Designing a minibinder against a DUF1858 domain

The target is a DUF1858 domain-containing protein from Chloroflexota. Its site is a largely hydrophobic surface of helices and connecting loops, bordered by polar side chains.

Target sequence: MLYTLKSKAGELLKDKIAVEILEKYVPGITKNPLVTLAKQMPLEKILTLPQAKQAGITEEMLTKLLDEINARKK

Starting binder, 77 residues: QKFLTKEEPEGLTPEELTEHIEESAALMLLLSIMIAFLKKNPEVGGKEQPELVKRIEKVKEETAKELEALMEELAKH

Structure prediction before any mutation:
Amino acid sequence: MLYTLKSKAGELLKDKIAVEILEKYVPGITKNPLVTLAKQMPLEKILTLPQAKQAGITEEMLTKLLDEINARKK
Amino acid sequence: QKFLTKEEPEGLTPEELTEHIEESAALMLLLSIMIAFLKKNPEVGGKEQPELVKRIEKVKEETAKELEALMEELAKH
Repeated sequence: MLYTLKSKAGELLKDKIAVEILEKYVPGITKNPLVTLAKQMPLEKILTLPQAKQAGITEEMLTKLLDEINARKK
Repeated sequence: QKFLTKEEPEGLTPEELTEHIEESAALMLLLSIMIAFLKKNPEVGGKEQPELVKRIEKVKEETAKELEALMEELAKH
């Protein structure tokens, strides 16, 4: 299954391959208590939040992270 | 649906507080992963990558304070 911006955060967190890549970048992130609060949030919705726009995070940047995950799932 | 700024958690219903808490939690996780991803893949941020990472770090600090304030306000209900 390939992940897109329409995927929910919780879908990635149930996938061993995605978890492995996320843990490579931020050890402990998949066990962070905030995961329970965030798991139903579509990735594209997070990008629409004013603070994400203020930070300058784009769909292209997040898509490149997803490309790394998706390349492992061939 | 109105996104809460960090200065106005009072006056929100418990349902609105919960929604903003979930948004802030998701944002905290995204900001954390993007900081690390951009540091290891600086070409993704382009010429402005160092300033981009600093801006994301600042927004993450502000989001953490917002999340704490939202959770504290919800606890009063």

Every structure and binding outcome here is computed, and none is measured in an experiment.

The binder lays its second helix across the site, from target Leu34 and Leu37, past Ile46, to Tyr25. Its third helix covers target Gln51, Ala55 and Ile57. Each trial is made on the best design so far, called the template, and compared with it.

1. With E22L, E23W and A25W in helix 2, the design is modelled as a weaker binder. Binder Leu22 rests more firmly on target Leu37, Ala38 and Met41, Trp23 adds target Lys45 and Ile46, and Trp25 spreads over target Asn32, Leu34, Val35 and Ala38. Meanwhile, binder Ala26, Met28 and Leu29 lose contact with target Ala38, Leu34 and Asn32, respectively. The added bulk may keep the helix from seating, though no single swap can be blamed. The template stays.

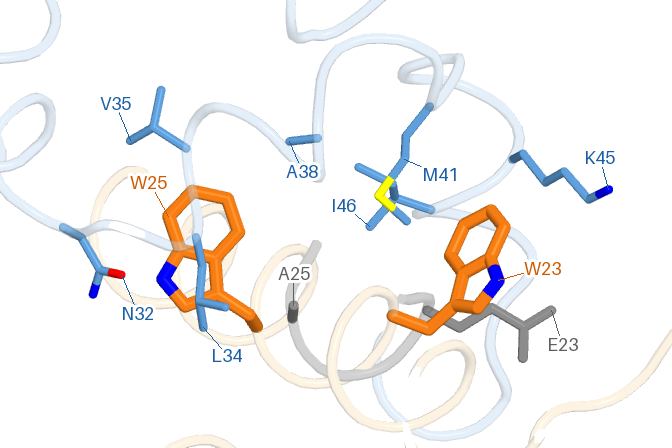
A25W and E23W, with old side chains in gray, new ones in orange, and target residues including Leu34, Val35, Met41 and Ile46 in blue. Throughout, dashed lines are the polar contacts of just the one model drawn; the text goes by what most predictions agree on, which may be fewer bonds.

2. The V53I swap is predicted to leave affinity about where it was. Neither valine nor isoleucine at this helix 3 position keeps contact with the target, so the extra carbon presumably has little to offer the interface. The swap is not kept.

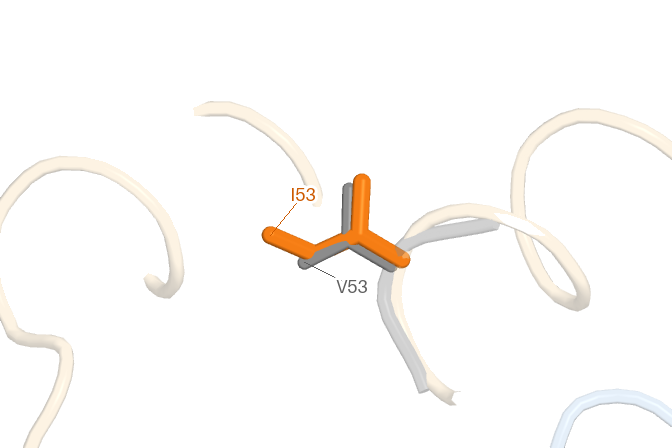
V53I, with no target residue close enough to be drawn.

3. Predicted binding improves after L31F. The leucine on helix 2 only grazes target Ala55 and Ile57, whereas phenylalanine sits against both and reaches Gln51 and Ala52. Binder Leu27 and Leu30 gain target Leu49 and Ile57, respectively, although binder Ala26 and Ile33 lose some packing. The broad ring probably fills a mostly nonpolar space that leucine leaves open. This becomes the template.

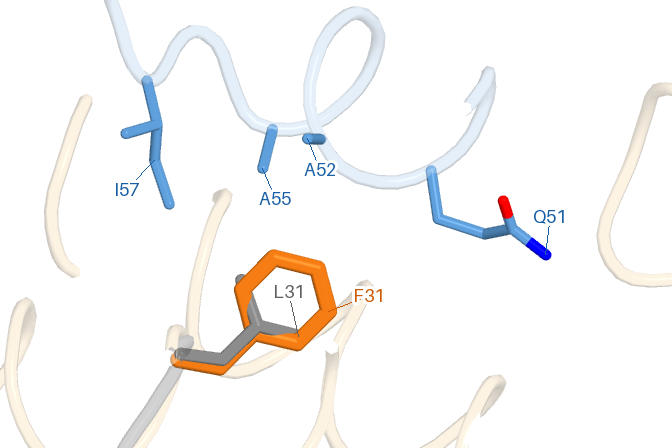
L31F beside target Gln51, Ala52, Ala55 and Ile57.

4. For binding to the target, K2P is computed to be neutral. The position lies in the binder's N-terminal loop, where neither residue holds a steady target contact. Removing a charge and restricting the backbone there seem to matter little, and the template keeps its lysine.

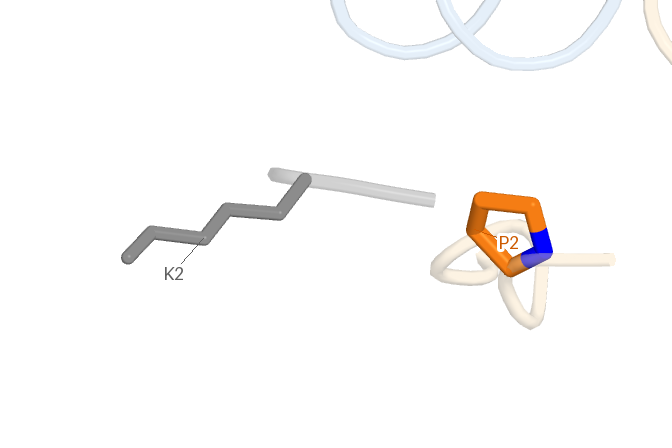
K2P, with the old binder laid onto the new pose and no target residue near enough to show.

5. Together, L29E and L30A in helix 2 disfavor binding in the prediction. Binder Glu29 hydrogen bonds to target Asn32 but brings a charge against target Leu34 and Val35. Binder Ala30 keeps target Ile46 but cannot reach Ile57 or Leu62. Either a partly buried carboxylate or the lost hydrophobic packing could explain the result, and a new salt bridge from binder Glu23 to target Lys45 does not make up for it. Both swaps are dropped.

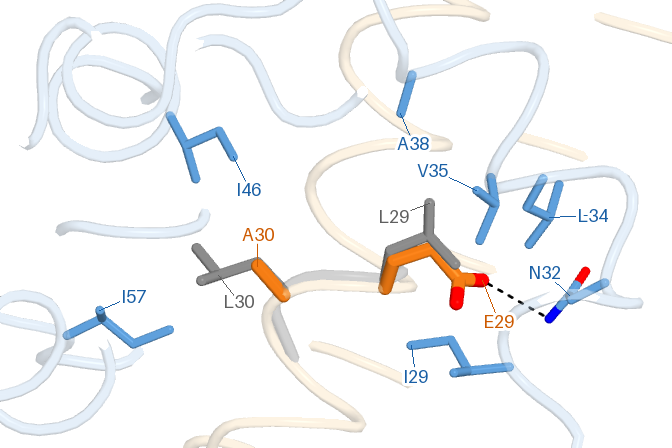
L29E and L30A among target residues including Asn32, Leu34, Val35, Ile46 and Ile57.

6. The Q1S variant, modelled with the target, is seemingly a stronger binder. This is the binder's first residue, and neither glutamine nor serine stays in touch with the target, so the contacts do not explain the gain. Ser1 joins the template.

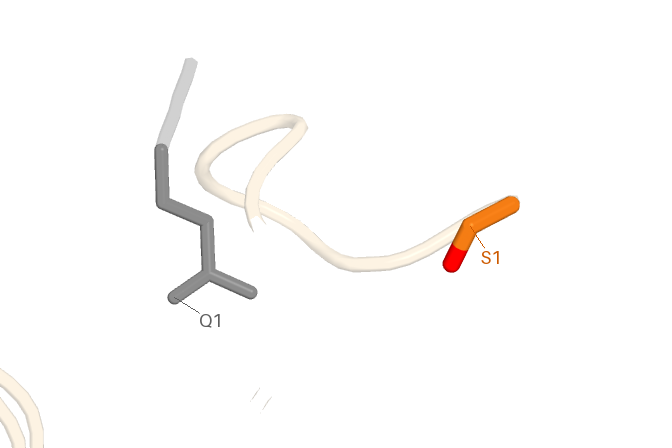
Q1S, with the old binder laid onto the new pose and no target residue within drawing range.

7. Pairing K2P with G45V boosts predicted affinity. Binder Pro2 just brushes target Pro50. Binder Val45, in the loop between helices 2 and 3, supplies a nonpolar side chain where glycine had none and takes over the contact with target Met61 from binder Val44. Since K2P alone was neutral on an earlier template, G45V is the likelier contributor, though the two may act together. Both are carried forward.

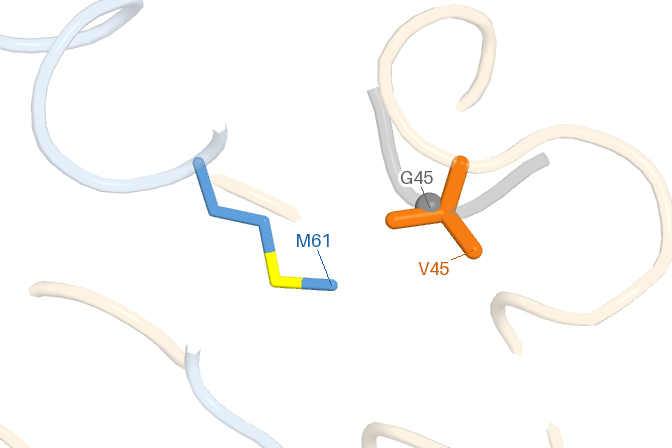
G45V next to target Met61.

8. Modelled binding deteriorates after T5N, M34N and R55M. Binder Met34 on helix 2 lies against target Ile57, Met61 and Leu62, while the shorter, polar asparagine retains only Ile57. On helix 3, binder Met55 still meets target Ala55 but lacks arginine's hydrogen bond to its backbone. In the binder's loops, Asn5 gives up a faint contact with target Gln51, and Val45 loses target Met61, which binder Leu38 picks up. The lost packing and hydrogen bond are both plausible causes, and this trial cannot separate them. The template stands.

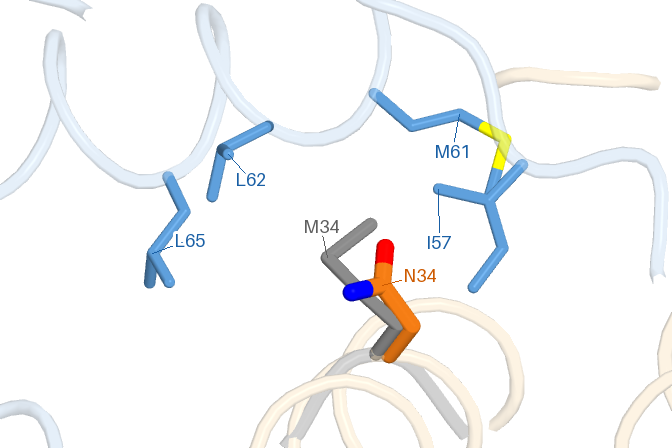
M34N facing target Ile57, Met61, Leu62 and Leu65.

9. For predicted binding, T5A with E22K is neutral. Binder Ala5 loses the loop threonine's light touch on target Gln51. On helix 2, binder Lys22 leans on target Leu37, where glutamate skimmed Leu37, Ala38 and Met41. Tolerance of a charge reversal suggests that this position sits at the rim, with its tip in solvent. Neither swap is kept.

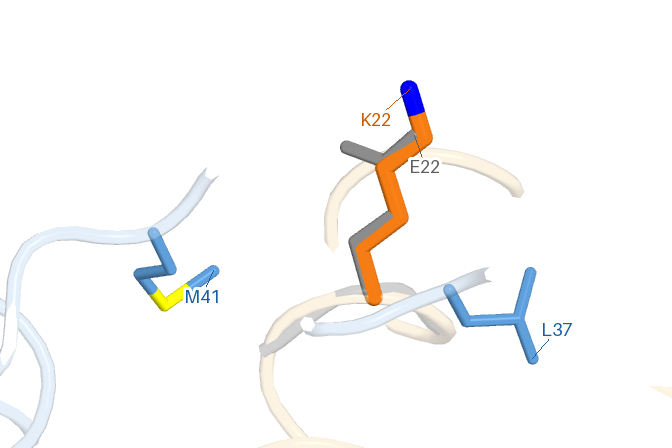
E22K near target Leu37 and Met41.

10. The combination of L29K, V44I and E66G is expected to disfavor binding. Binder Lys29 keeps target Val35 but trades Asn32 and Leu34 for Ile29, while nearby helix 2 residues lose target Leu37 and Met41. Binder Gly66 gives up a hydrogen bond to target Gln51 and may loosen helix 3. In the loop, binder Ile44 meets target Lys64 just as valine did. As in trial 5, a charge at binder position 29 is suspect, but it again comes with other swaps. The template is unchanged.

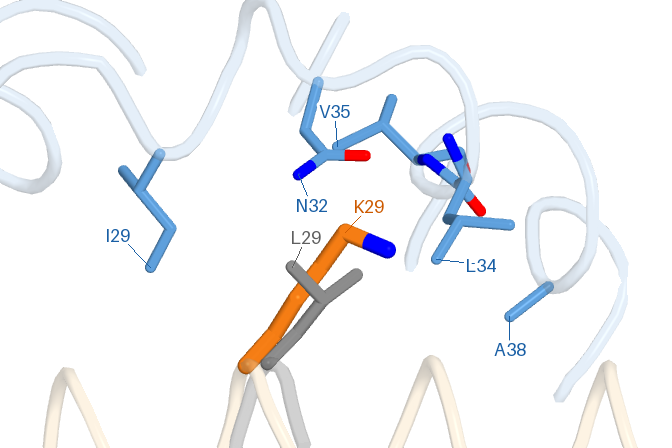
L29K with target Ile29, Asn32, Leu34, Val35 and Ala38.

11. The A36G variant is modelled as much the same binder. Removing this helix 2 methyl group leaves only a glancing contact with target Tyr25. Binder Ile33 shifts from target Tyr25 and Leu65 to Ile29, while binder Ser32 and Lys40 pick up target Val26 and Lys24, respectively. These gains and losses may roughly cancel. The template retains Ala36.

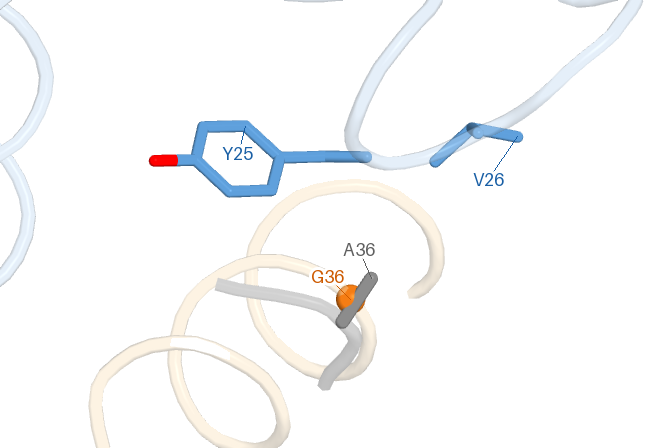
A36G beside target Tyr25 and Val26.

12. The swaps E22I and I33V, both in helix 2, spare predicted affinity. Binder Ile22 settles on target Leu37 as binder Ile21 loses it, which looks more like a handover than a gain. Binder Val33 keeps target Leu22 but falls short of Tyr25 and Leu65. Both positions seem tolerant, although opposing effects could be hidden in the pair. Neither swap goes forward.

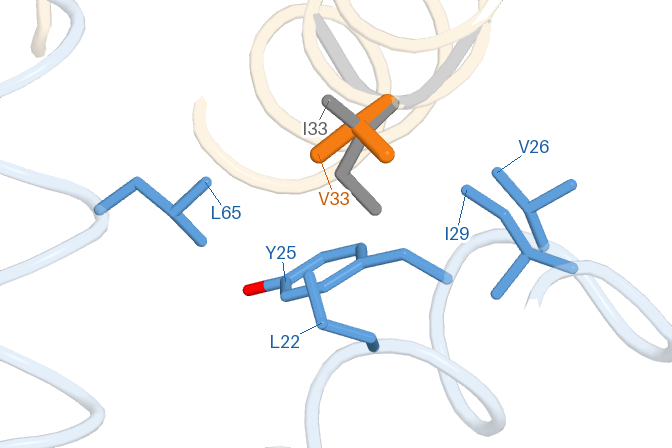
I33V among target Leu22, Tyr25, Val26, Ile29 and Leu65.

13. Computed binding deteriorates sharply after A26K. The alanine on helix 2 tucks against target Met41 and Ile46. Lysine meets target Ala38 and Met41 but loses Ile46, and binder Ile21 comes off target Leu37, although binder Ile33 gains target Val26. The likely reason is that the helix runs very close to the target here, leaving room for a methyl group but little space or water for a long, charged side chain. The template keeps Ala26.

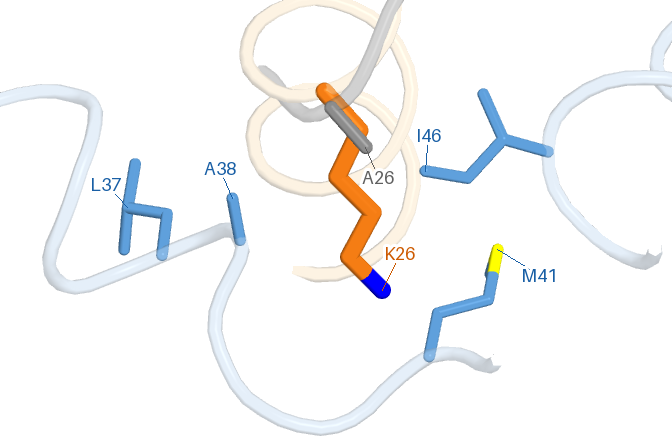
A26K with target Leu37, Ala38, Met41 and Ile46.

14. For binding, P2I, P9I and E51A together are predicted to be beneficial. Where proline only brushed target Pro50, binder Ile2 lies against target Pro50, Gln51 and Gln54. Binder Phe3 also gains target Gln51, and binder Arg55 adds a hydrogen bond to the backbone of target Gln54. Binder Ile9 in helix 1 and Ala51 in helix 3 have no lasting target contact. A better seated N-terminal loop is a reasonable explanation, but those two swaps could help through the fold. All three enter the template.

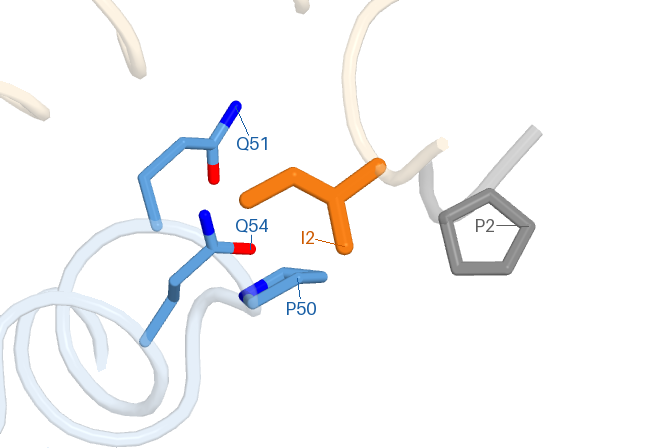
P2I beside target Pro50, Gln51 and Gln54, with the old binder laid onto the new pose.

15. I2T in the N-terminal loop has a neutral influence on modelled binding. Threonine, branched like isoleucine, preserves the contacts with target Pro50, Gln51 and Gln54 and adds a hydrogen bond to Gln54. An exposed hydrogen bond competes with water, which may be why it brings no clear gain. The template keeps Ile2.

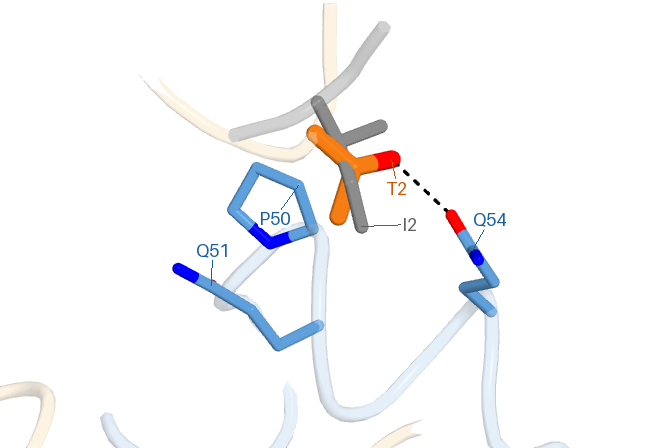
I2T against target Pro50, Gln51 and Gln54.

16. The I33V variant, modelled with the target, is seemingly no different as a binder. As in trial 12, the shorter helix 2 side chain holds target Leu22 and lets go of Tyr25 and Leu65. With no accompanying swap, this suggests those contacts are dispensable, perhaps because binder Phe37 also covers both residues. The template keeps Ile33.

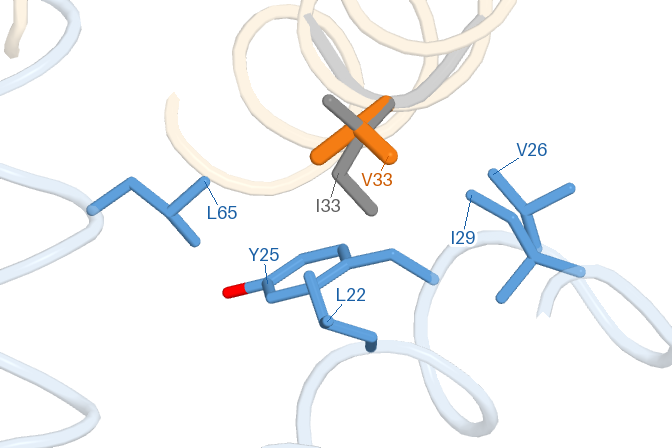
I33V with target Leu22, Tyr25, Val26, Ile29 and Leu65.

The best design overall is the one from trial 14, predicted to bind far better than the start and with a confidently modelled interface. Relative to the start it carries Q1S, K2I, P9I, L31F, G45V and E51A.

Final sequence: SIFLTKEEIEGLTPEELTEHIEESAALMLLFSIMIAFLKKNPEVVGKEQPALVKRIEKVKEETAKELEALMEELAKH

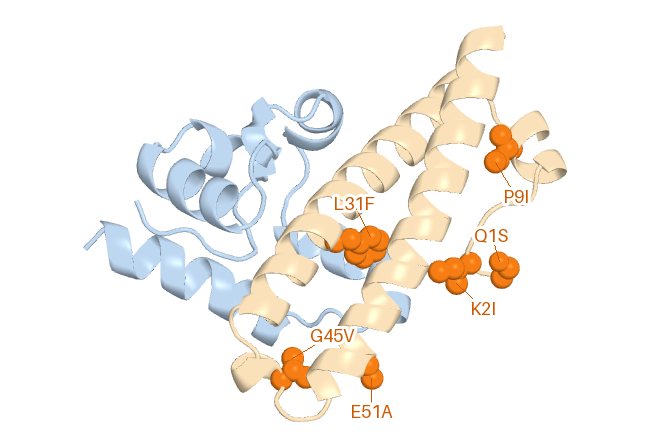
The final complex, with the target in pale blue, the binder in pale orange and side chains that differ from the start as orange spheres.

The predictions favor a closely fitted hydrophobic face on binder helix 2. The clearest evidence is for a small residue at binder position 26, against target Met41 and Ile46, and phenylalanine at binder position 31, against target Ala55 and Ile57. Binder positions 29, 30 and 34 appear to want sizeable nonpolar side chains such as leucine and methionine, though that rests on combined swaps. Binder Leu27 and Phe37 extend this face but are never varied.

Around that core, the favored design has a branched residue at binder position 2, where isoleucine and threonine serve about equally, and binder Arg55 hydrogen bonding to the target backbone. Binder positions 22, 33 and 36 tolerate some change without predicted gain. The predictions argue against crowding binder positions 22, 23 and 25 with bulky residues all at once, against shrinking the hydrophobic core or making it polar, and above all against lysine at binder position 26.